# Fitting a helical minibinder to ribosomal protein uS5

How does a small protein grip a surface where greasy side chains lie right beside charged ones? That was the problem at this site on uS5, a protein of the bacterial small ribosomal subunit. Its strands and helices offered valine, isoleucine and phenylalanine among arginine, lysine and glutamate.

Here is the target: MPDAGAEDGLVESVVRINRTSKTVKGGRRFGFSTIVVVGDRQGRVGYGFGKANEVPGSVQKGLSAARRSLVRISIARGTIPYEVTGRFGASSVYMRPASPGTGVIASKSVRAVMEVLGVTDILTKCRGSTNPINVVKAVLAGLQSIRAPEEQMRLRNGGRS

And here is the starting binder, 74 residues long: DEDEIEEEIKSFKKVIDYIAKIKNKNLAVKILSALLEFVKKEGNEEVVKKIKQELKKVAKKNPKLKKVVKEVLQ

In silico complex, binder last:
């Protein structure tokens, strides 16, 4: 009974659909992979990577993985608190706060993350590999390193000599 | 190749059937948009044109998909 409303409030987005190939006995076989992101537009975001023989199956697997990977990111007034750079593999994504009205200045992969996260104003720059799954992982690595102002105050709380 | 075009359209129709079952119209738009981008990268312009024609036919026959297709094709 507590689980009845869980599907409401999440926004889901598809970053990329690709064709895959496998070498098997008798030749190559083809399938599909799908990269998805999910979020609540209020600071939670997750990503998933699904593979299947058909597009719908790869989407379903990606969505399931993304829902299981939800994390909370510190955002305020449609942007991030301070600049960060996220890295994963050969991908690097620089992210900087922006004022209201700036919009999301980002590649398609990065924009999808910000959209489901609820960021409406941010400046980003991708460097290195543009592989979408690595870019998404790089963005999330950077975003997860952000400390909330309240958390930062607790870490500096008095009582230390 | 005409046989490759038919296989692409067949795969596309399977996605249409899946999207028709989804209640979340925003997700349906995202899936269909990503699929069109995939087809553009892998198919020729003839395949893209035929898929857009199929989308317009589906929108006329299926009220649940009418808004989804309109948003994707805008």
């Amino acid at each position: 009974m507590p689980d009845a409303g869980a599907e409401d409030g999440l926004v889901e987005s598809v970053v990329r659909i690709n064709r895959t190939s496998k070498t098997v006995k008798g030749g190559r076989r083809f399938g599909f992979s799908t990269i998805v992101v999910v979020g609540d537009r209020q600071g939670r975001v997750g990503y998933g990577f699904g593979k299947a023989n058909e597009v719908p199956g790869s989407v379903q697997k990606g969505l399931s993985a993304a829902r299981r990977s939800l994390v909370r990111i510190s955002i305020a007034r449609g942007t991030i608190p301070y600049e960060v750079t996220g890295r994963f593999g050969a991908s690097s994504v620089y992210m900087r706060p922006a004022s209201p009205g700036t919009g999301v200045i980002a590649s398609k992969s990065v924009r999808a993350v910000m959209e489901v996260l609820g960021v409406t104003d941010i400046l980003t720059k991708c460097r290195g590999s543009t592989n979408p799954i690595n870019v998404v992982k790089a963005v999330l690595a950077g975003l997860q390193s952000i400390r909330a102002p309240e958390e930062q105050m607790r870490l500096r709380n008095g009582g230390r000599s | 190749d005409e046989d490759e075009i038919e296989e692409e359209i067949k795969s596309f129709k399977k996605v249409i059937d899946y999207i028709a079952k989804i209640k979340n119209k925003n997700l349906a738009v995202k899936i269909l948009s990503a699929l069109l981008e995939f087809v553009k990268k892998e198919g020729n312009e003839e395949v893209v044109k035929k898929i857009k024609q199929e989308l317009k036919k589906v929108a006329k026959k299926n009220p649940k998909l009418k808004k989804v297709v309109k948003e994707v094709l805008q």

Every structure and every change in binding came from computation, with nothing measured at the bench. Each design made one or two swaps in the binder and was compared with the template, the best design up to that point.

## N26E and L27F

We began on the binder's second helix, with N26E and L27F. Asn26 had no lasting contact, and Leu27 lay against target Glu12. What the pair did to predicted binding was strengthen it, and this design became the template.

Glu26 formed a salt bridge with target Arg41, while Phe27 extended across Glu12, Ser13, Val14 and Val59. Either the charge pairing or the broader nonpolar cover could have helped.

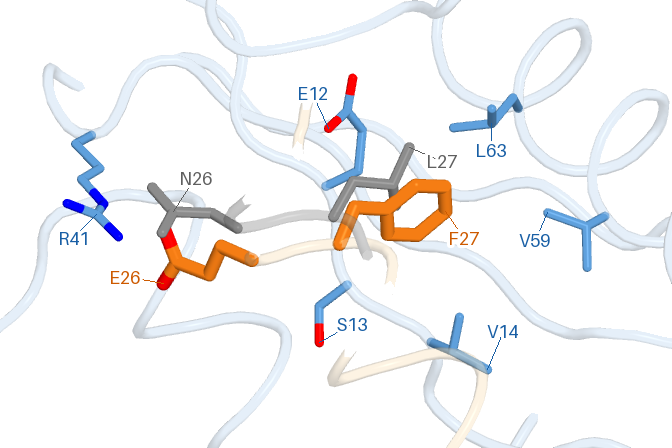
L27F and N26E near target Glu12, Val14, Arg41 and Val59, with old side chains gray, new ones orange and target residues blue. In every panel, a dashed line is a polar contact in that particular model; only those that persist from model to model count as bonds in the text.

## F27H

F27H replaced the ring that had just covered target Glu12, Ser13, Val14 and Val59. The substitution sharply reduced predicted affinity, and the template kept Phe27.

No reliable binding arrangement emerged. Histidine's smaller, more polar ring was probably a poor partner for the valines.

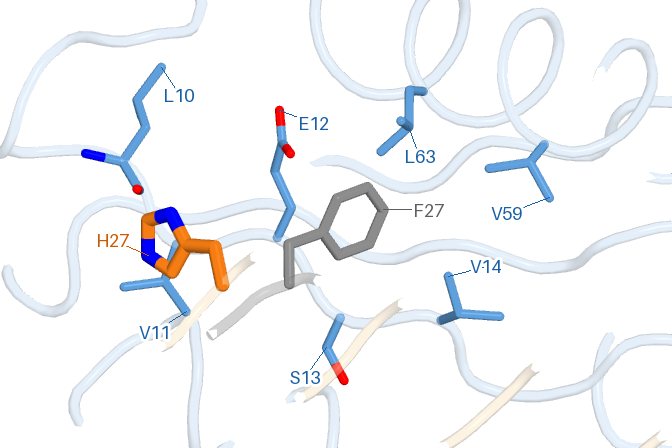
F27H with target Glu12, Ser13, Val14, Val59 and Leu63.

## N24S

N24S changed a binder loop, where Asn24 hydrogen-bonded to target Glu12 and, through backbone, to Asp3. It left the predicted hold tighter and was carried forward.

Ser24 rested on target Gly5, and binder Lys23 reached target Glu7. These contacts did not readily explain a gain, given the hydrogen bonds surrendered.

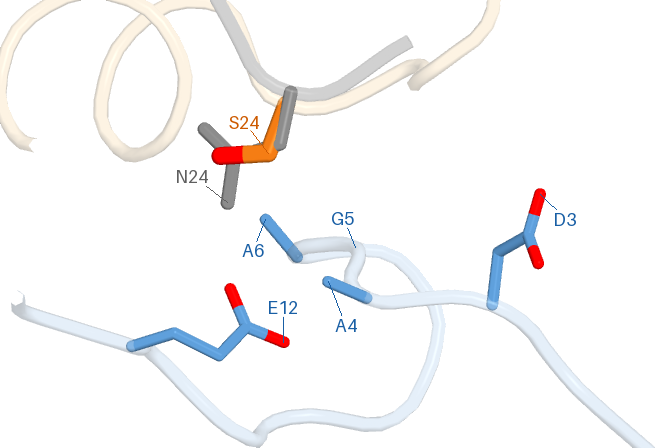
N24S with target Asp3, Gly5 and Glu12.

## E4D

E4D shortened an acid on the first helix that had no persistent partner. What it did to computed binding was leave it about as it was, so the template stood.

Asp4 found no partner either. Binder Lys23 lost target Glu7 while binder Ile31 gained target Val14, with little apparent consequence.

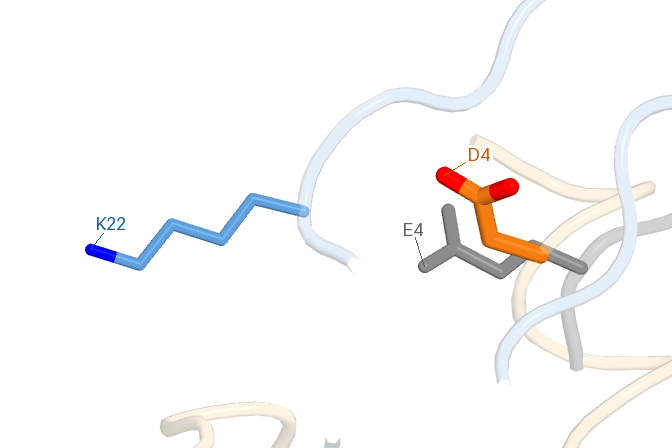
E4D with target Lys22.

## K30Q

K30Q removed a charge from the second helix, where Lys30 lay on target Ser13 and paired with Glu115. The substitution greatly reduced modelled affinity and was dropped.

Gln30 hydrogen-bonded to target Ser13 and the backbone of Val14, but the salt bridge was gone. Neutral hydrogen bonds apparently could not replace it.

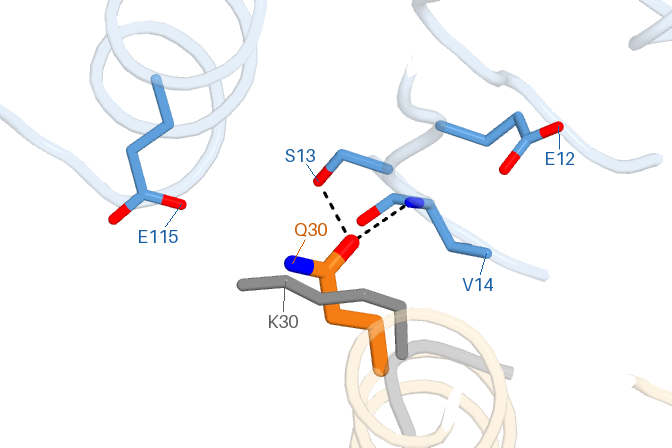
K30Q with target Ser13, Val14 and Glu115.

## K21R

K21R exchanged a first-helix lysine that made no regular contact. It left the expected hold essentially unchanged, and we stayed with the template.

Arg21 also remained unengaged, so its larger charged group presumably had nothing to act on.

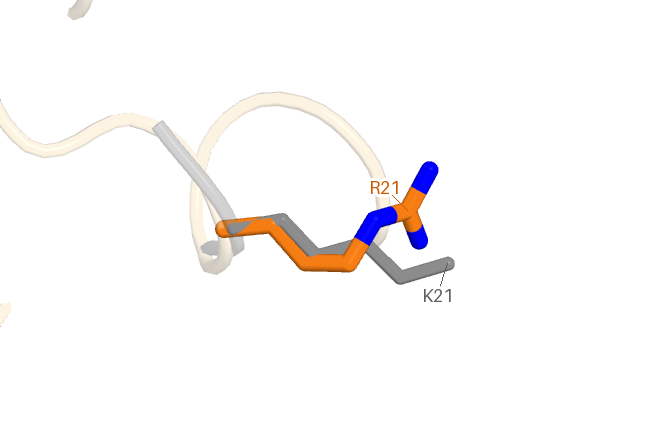
K21R, with no target residue near enough to draw.

## K23R

K23R took us back to the loop, where Lys23 touched target Glu7. The predicted effect on binding was negligible, and Lys23 stayed.

Arg23 only grazed target Asp3, suggesting again that the Glu7 contact was dispensable.

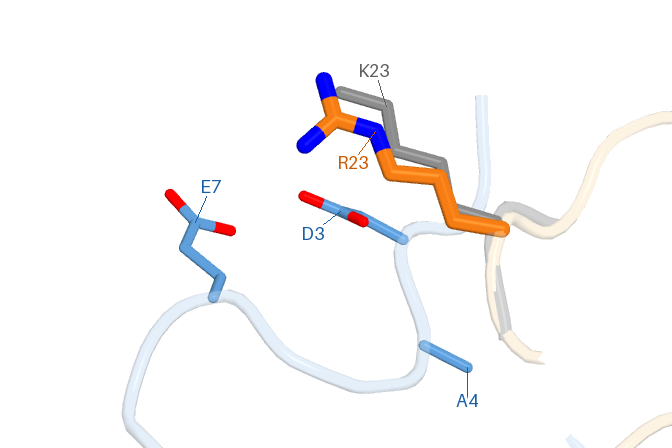
K23R with target Asp3, Ala4 and Glu7.

## K14Y and K23Q

K14Y and K23Q removed positive charges together. Lys14, on the first helix, had lain against target Glu54 in a salt bridge, and Lys23 had touched Glu7. The substitutions reduced predicted affinity and were set aside.

Tyr14 lay on target Glu54 and Pro56, while Gln23 brushed Asp3 and Ala6. Losing the Glu54 charge pair seemed the likelier cost, though neither swap was tried alone.

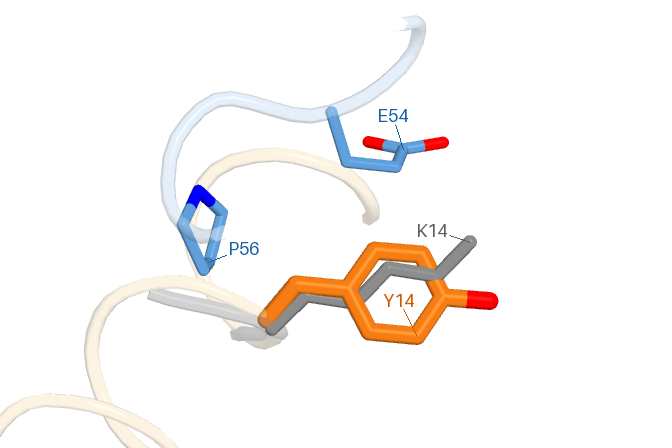
K14Y with target Glu54 and Pro56.

## Y18S and L35T

Y18S and L35T put a small polar residue on each helix. Tyr18 had covered target Pro56, Val59 and Gln60, whereas Leu35 just skimmed Ile17 and Val55. The pair left the modelled hold far looser, and the template remained.

The binder could no longer be placed with confidence. Removing the tyrosine ring may have stripped away important packing, but threonine, a poor helix former, could also have unsettled the binder itself.

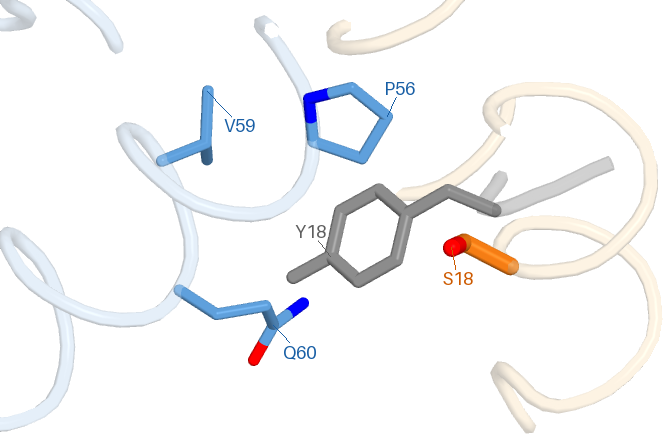
Y18S with target Pro56, Val59 and Gln60.

## V15I and F38L

V15I and F38L reshaped nonpolar contacts. Val15, on the first helix, sat against target Val55 and Pro56; Phe38, on the second, spanned Ile17, Asn18, Arg19 and Phe32. What these swaps did to predicted binding was weaken it, and neither was kept.

Ile15 lost Pro56, Leu38 lost Ile17, and binder Tyr18 slipped off target Gln60. The original shapes probably fitted better, although either swap might have been responsible.

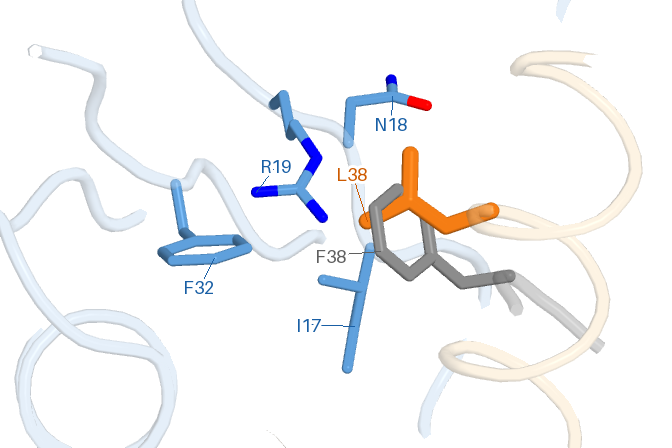
F38L with target Ile17, Asn18, Arg19 and Phe32.

## K41E

K41E reversed a charge on the second helix, where Lys41 sat close to the equally positive target Arg16. The substitution was roughly neutral for computed affinity and was not adopted.

Glu41 did form a salt bridge with Arg16. Why no gain? Perhaps water screened this pair, blunting attraction and repulsion alike.

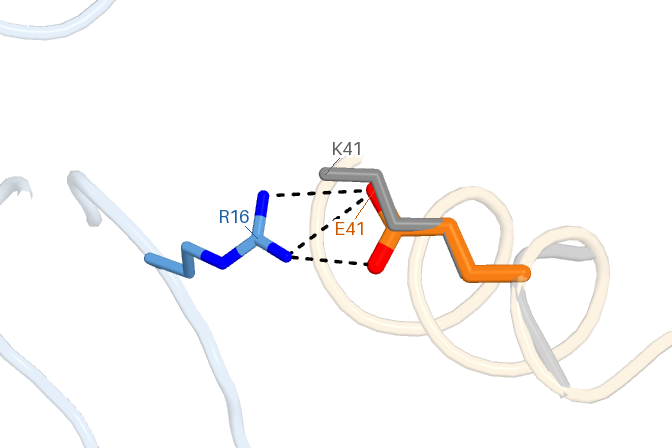
K41E with target Arg16.

## S11Q

S11Q lengthened a first-helix serine that had no stable contact. It left the predicted hold tighter, giving us a new template.

Gln11 nestled against target Phe32, Glu54 and Val55 and hydrogen-bonded to the Val55 backbone. Binder Glu7 also reached target Phe30, and binder Lys14 reached Pro56. Glutamine likely had the length to fill a gap and a polar tip suited to the backbone there.

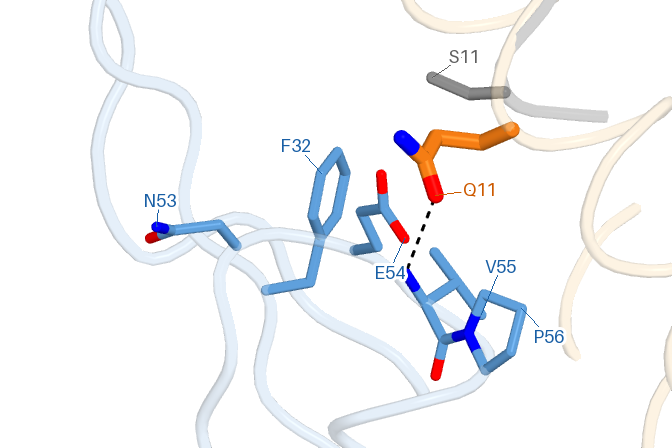
S11Q with target Phe32, Glu54 and Val55.

## F27Y and L35M

F27Y and L35M both lay on the second helix. Phe27 by now contacted target Glu12, Ser13, Val14, Val36, Val59 and Leu63, while Leu35 merely brushed Ile17. Together they left expected binding about where it was, and the template was retained.

Tyr27 touched only target Ala4 and Glu12, but Met35 settled onto Ile17 and Val55, and binder Tyr18 hydrogen-bonded to target Gln60. Gains may have offset losses, so tyrosine alone was not shown to be harmless.

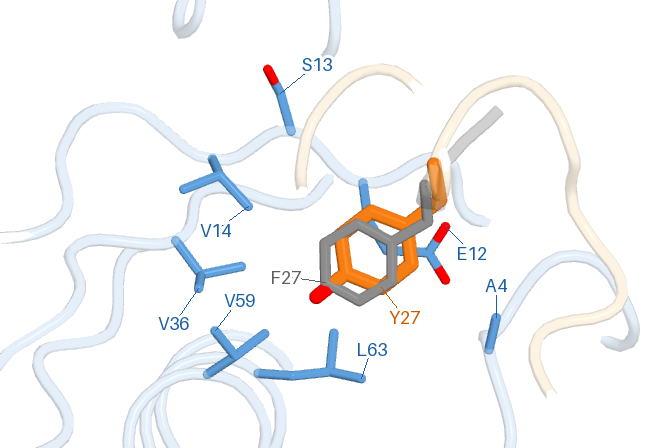
F27Y with target Ala4, Glu12, Val14, Val59 and Leu63.

## V15L and E26Y

V15L and E26Y enlarged Val15, which rested on target Val55 and Pro56, and replaced Glu26, the partner of target Arg41. The substitutions lowered predicted affinity and were discarded.

Leu15 kept the same neighbors. Tyr26 lay against target Pro2, Val11, Ser13 and Glu115, hydrogen-bonding to Glu115 and, through backbone, to Asp3. That wider contact may not have repaid the lost salt bridge, or leucine may have fitted less well.

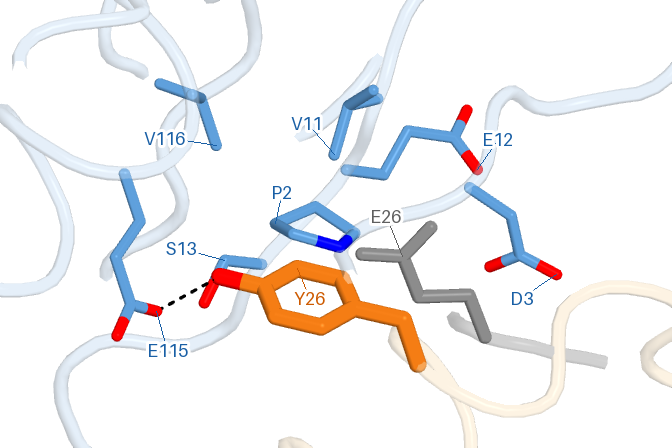
E26Y with target Pro2, Asp3, Val11, Ser13 and Glu115.

## K30Q and E42D

K30Q came with E42D, also on the second helix. Lys30 lay along target Ser13 and Val14 and paired with Glu115; Glu42 paired with Arg19. The swaps left the computed hold much looser, so the template stayed.

Gln30 again traded its salt bridge for hydrogen bonds, Asp42 hardly reached Arg19, and binder Gln11 lost target Glu54 and Val55. Since K30Q alone had been very costly, the part played by E42D remained uncertain.

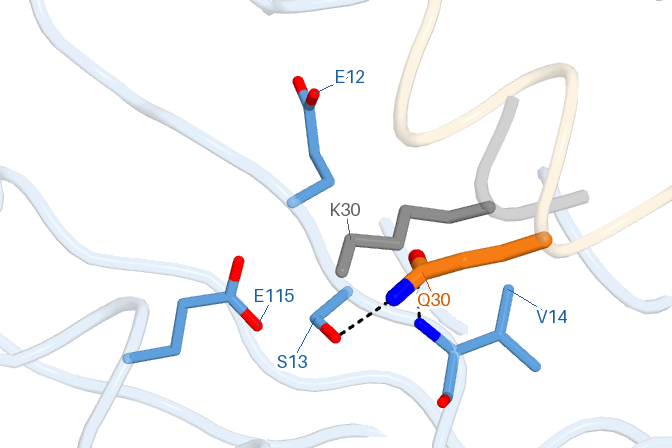
K30Q with target Glu12, Ser13, Val14 and Glu115.

## A34E

A34E put an acid on the second helix where a methyl group met target Val14 and Ile17. What it did to predicted binding was weaken it greatly, and Ala34 was kept.

Glu34 added contact with target Arg16, a hydrogen bond to the Ile17 backbone and a salt bridge with Lys108. Yet binder Gln11 came away from target Glu54 and Val55. A bulky charge in this close, nonpolar spot probably shifted the binder.

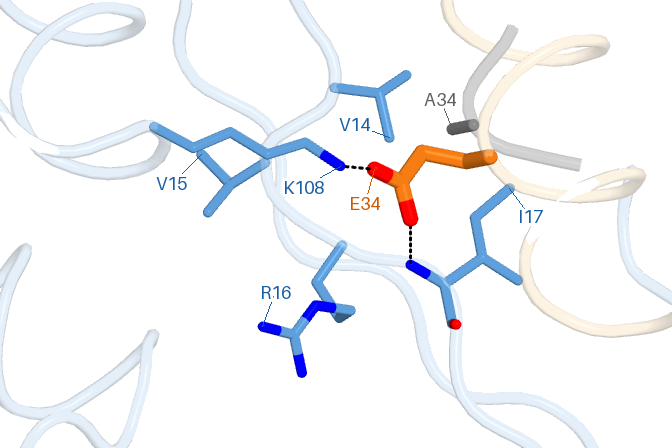
A34E with target Val14, Arg16, Ile17 and Lys108.

## What this target wants

The best design carried S11Q, N24S, N26E and L27F. Its modelled interface was confident, and its predicted binding was far better than at the start.

Here is its sequence: DEDEIEEEIKQFKKVIDYIAKIKSKEFAVKILSALLEFVKKEGNEEVVKKIKQELKKVAKKNPKLKKVVKEVLQ

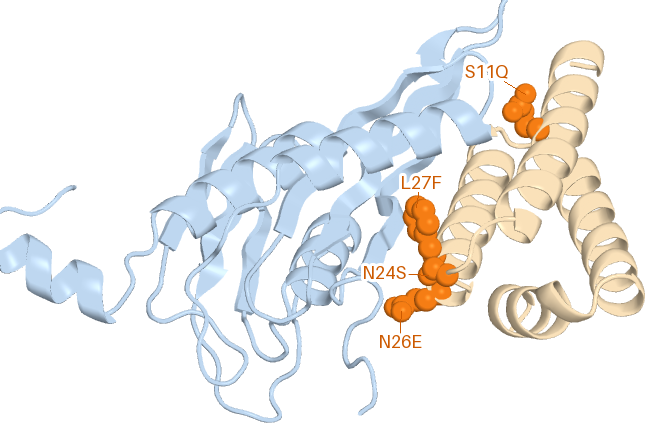
The final complex, with the target pale blue, the binder pale orange and side chains changed from the start as orange spheres.

The predictions favored a nonpolar center on the binder: a large ring at 27 by target Val14 and Val59, and little Ala34 against Val14 and Ile17. They also supported keeping Val15 and Tyr18 by target Pro56 and Phe38 by Phe32, though that evidence came from paired swaps. Among polar residues, they favored Gln11 reaching the target Val55 backbone and Ser24 in the loop.

The charge with the clearest support was binder Lys30, opposite target Glu115. Binder Lys14 and Glu26, opposite target Glu54 and Arg41, looked worth keeping on weaker evidence, while the swaps at 4, 21, 23 and 41 made little difference.

The predictions argued against histidine at 27, glutamine at 30 and a bulky acid at 34. An added hydrogen bond or salt bridge was no assurance of tighter modelled binding, especially when it displaced an existing contact.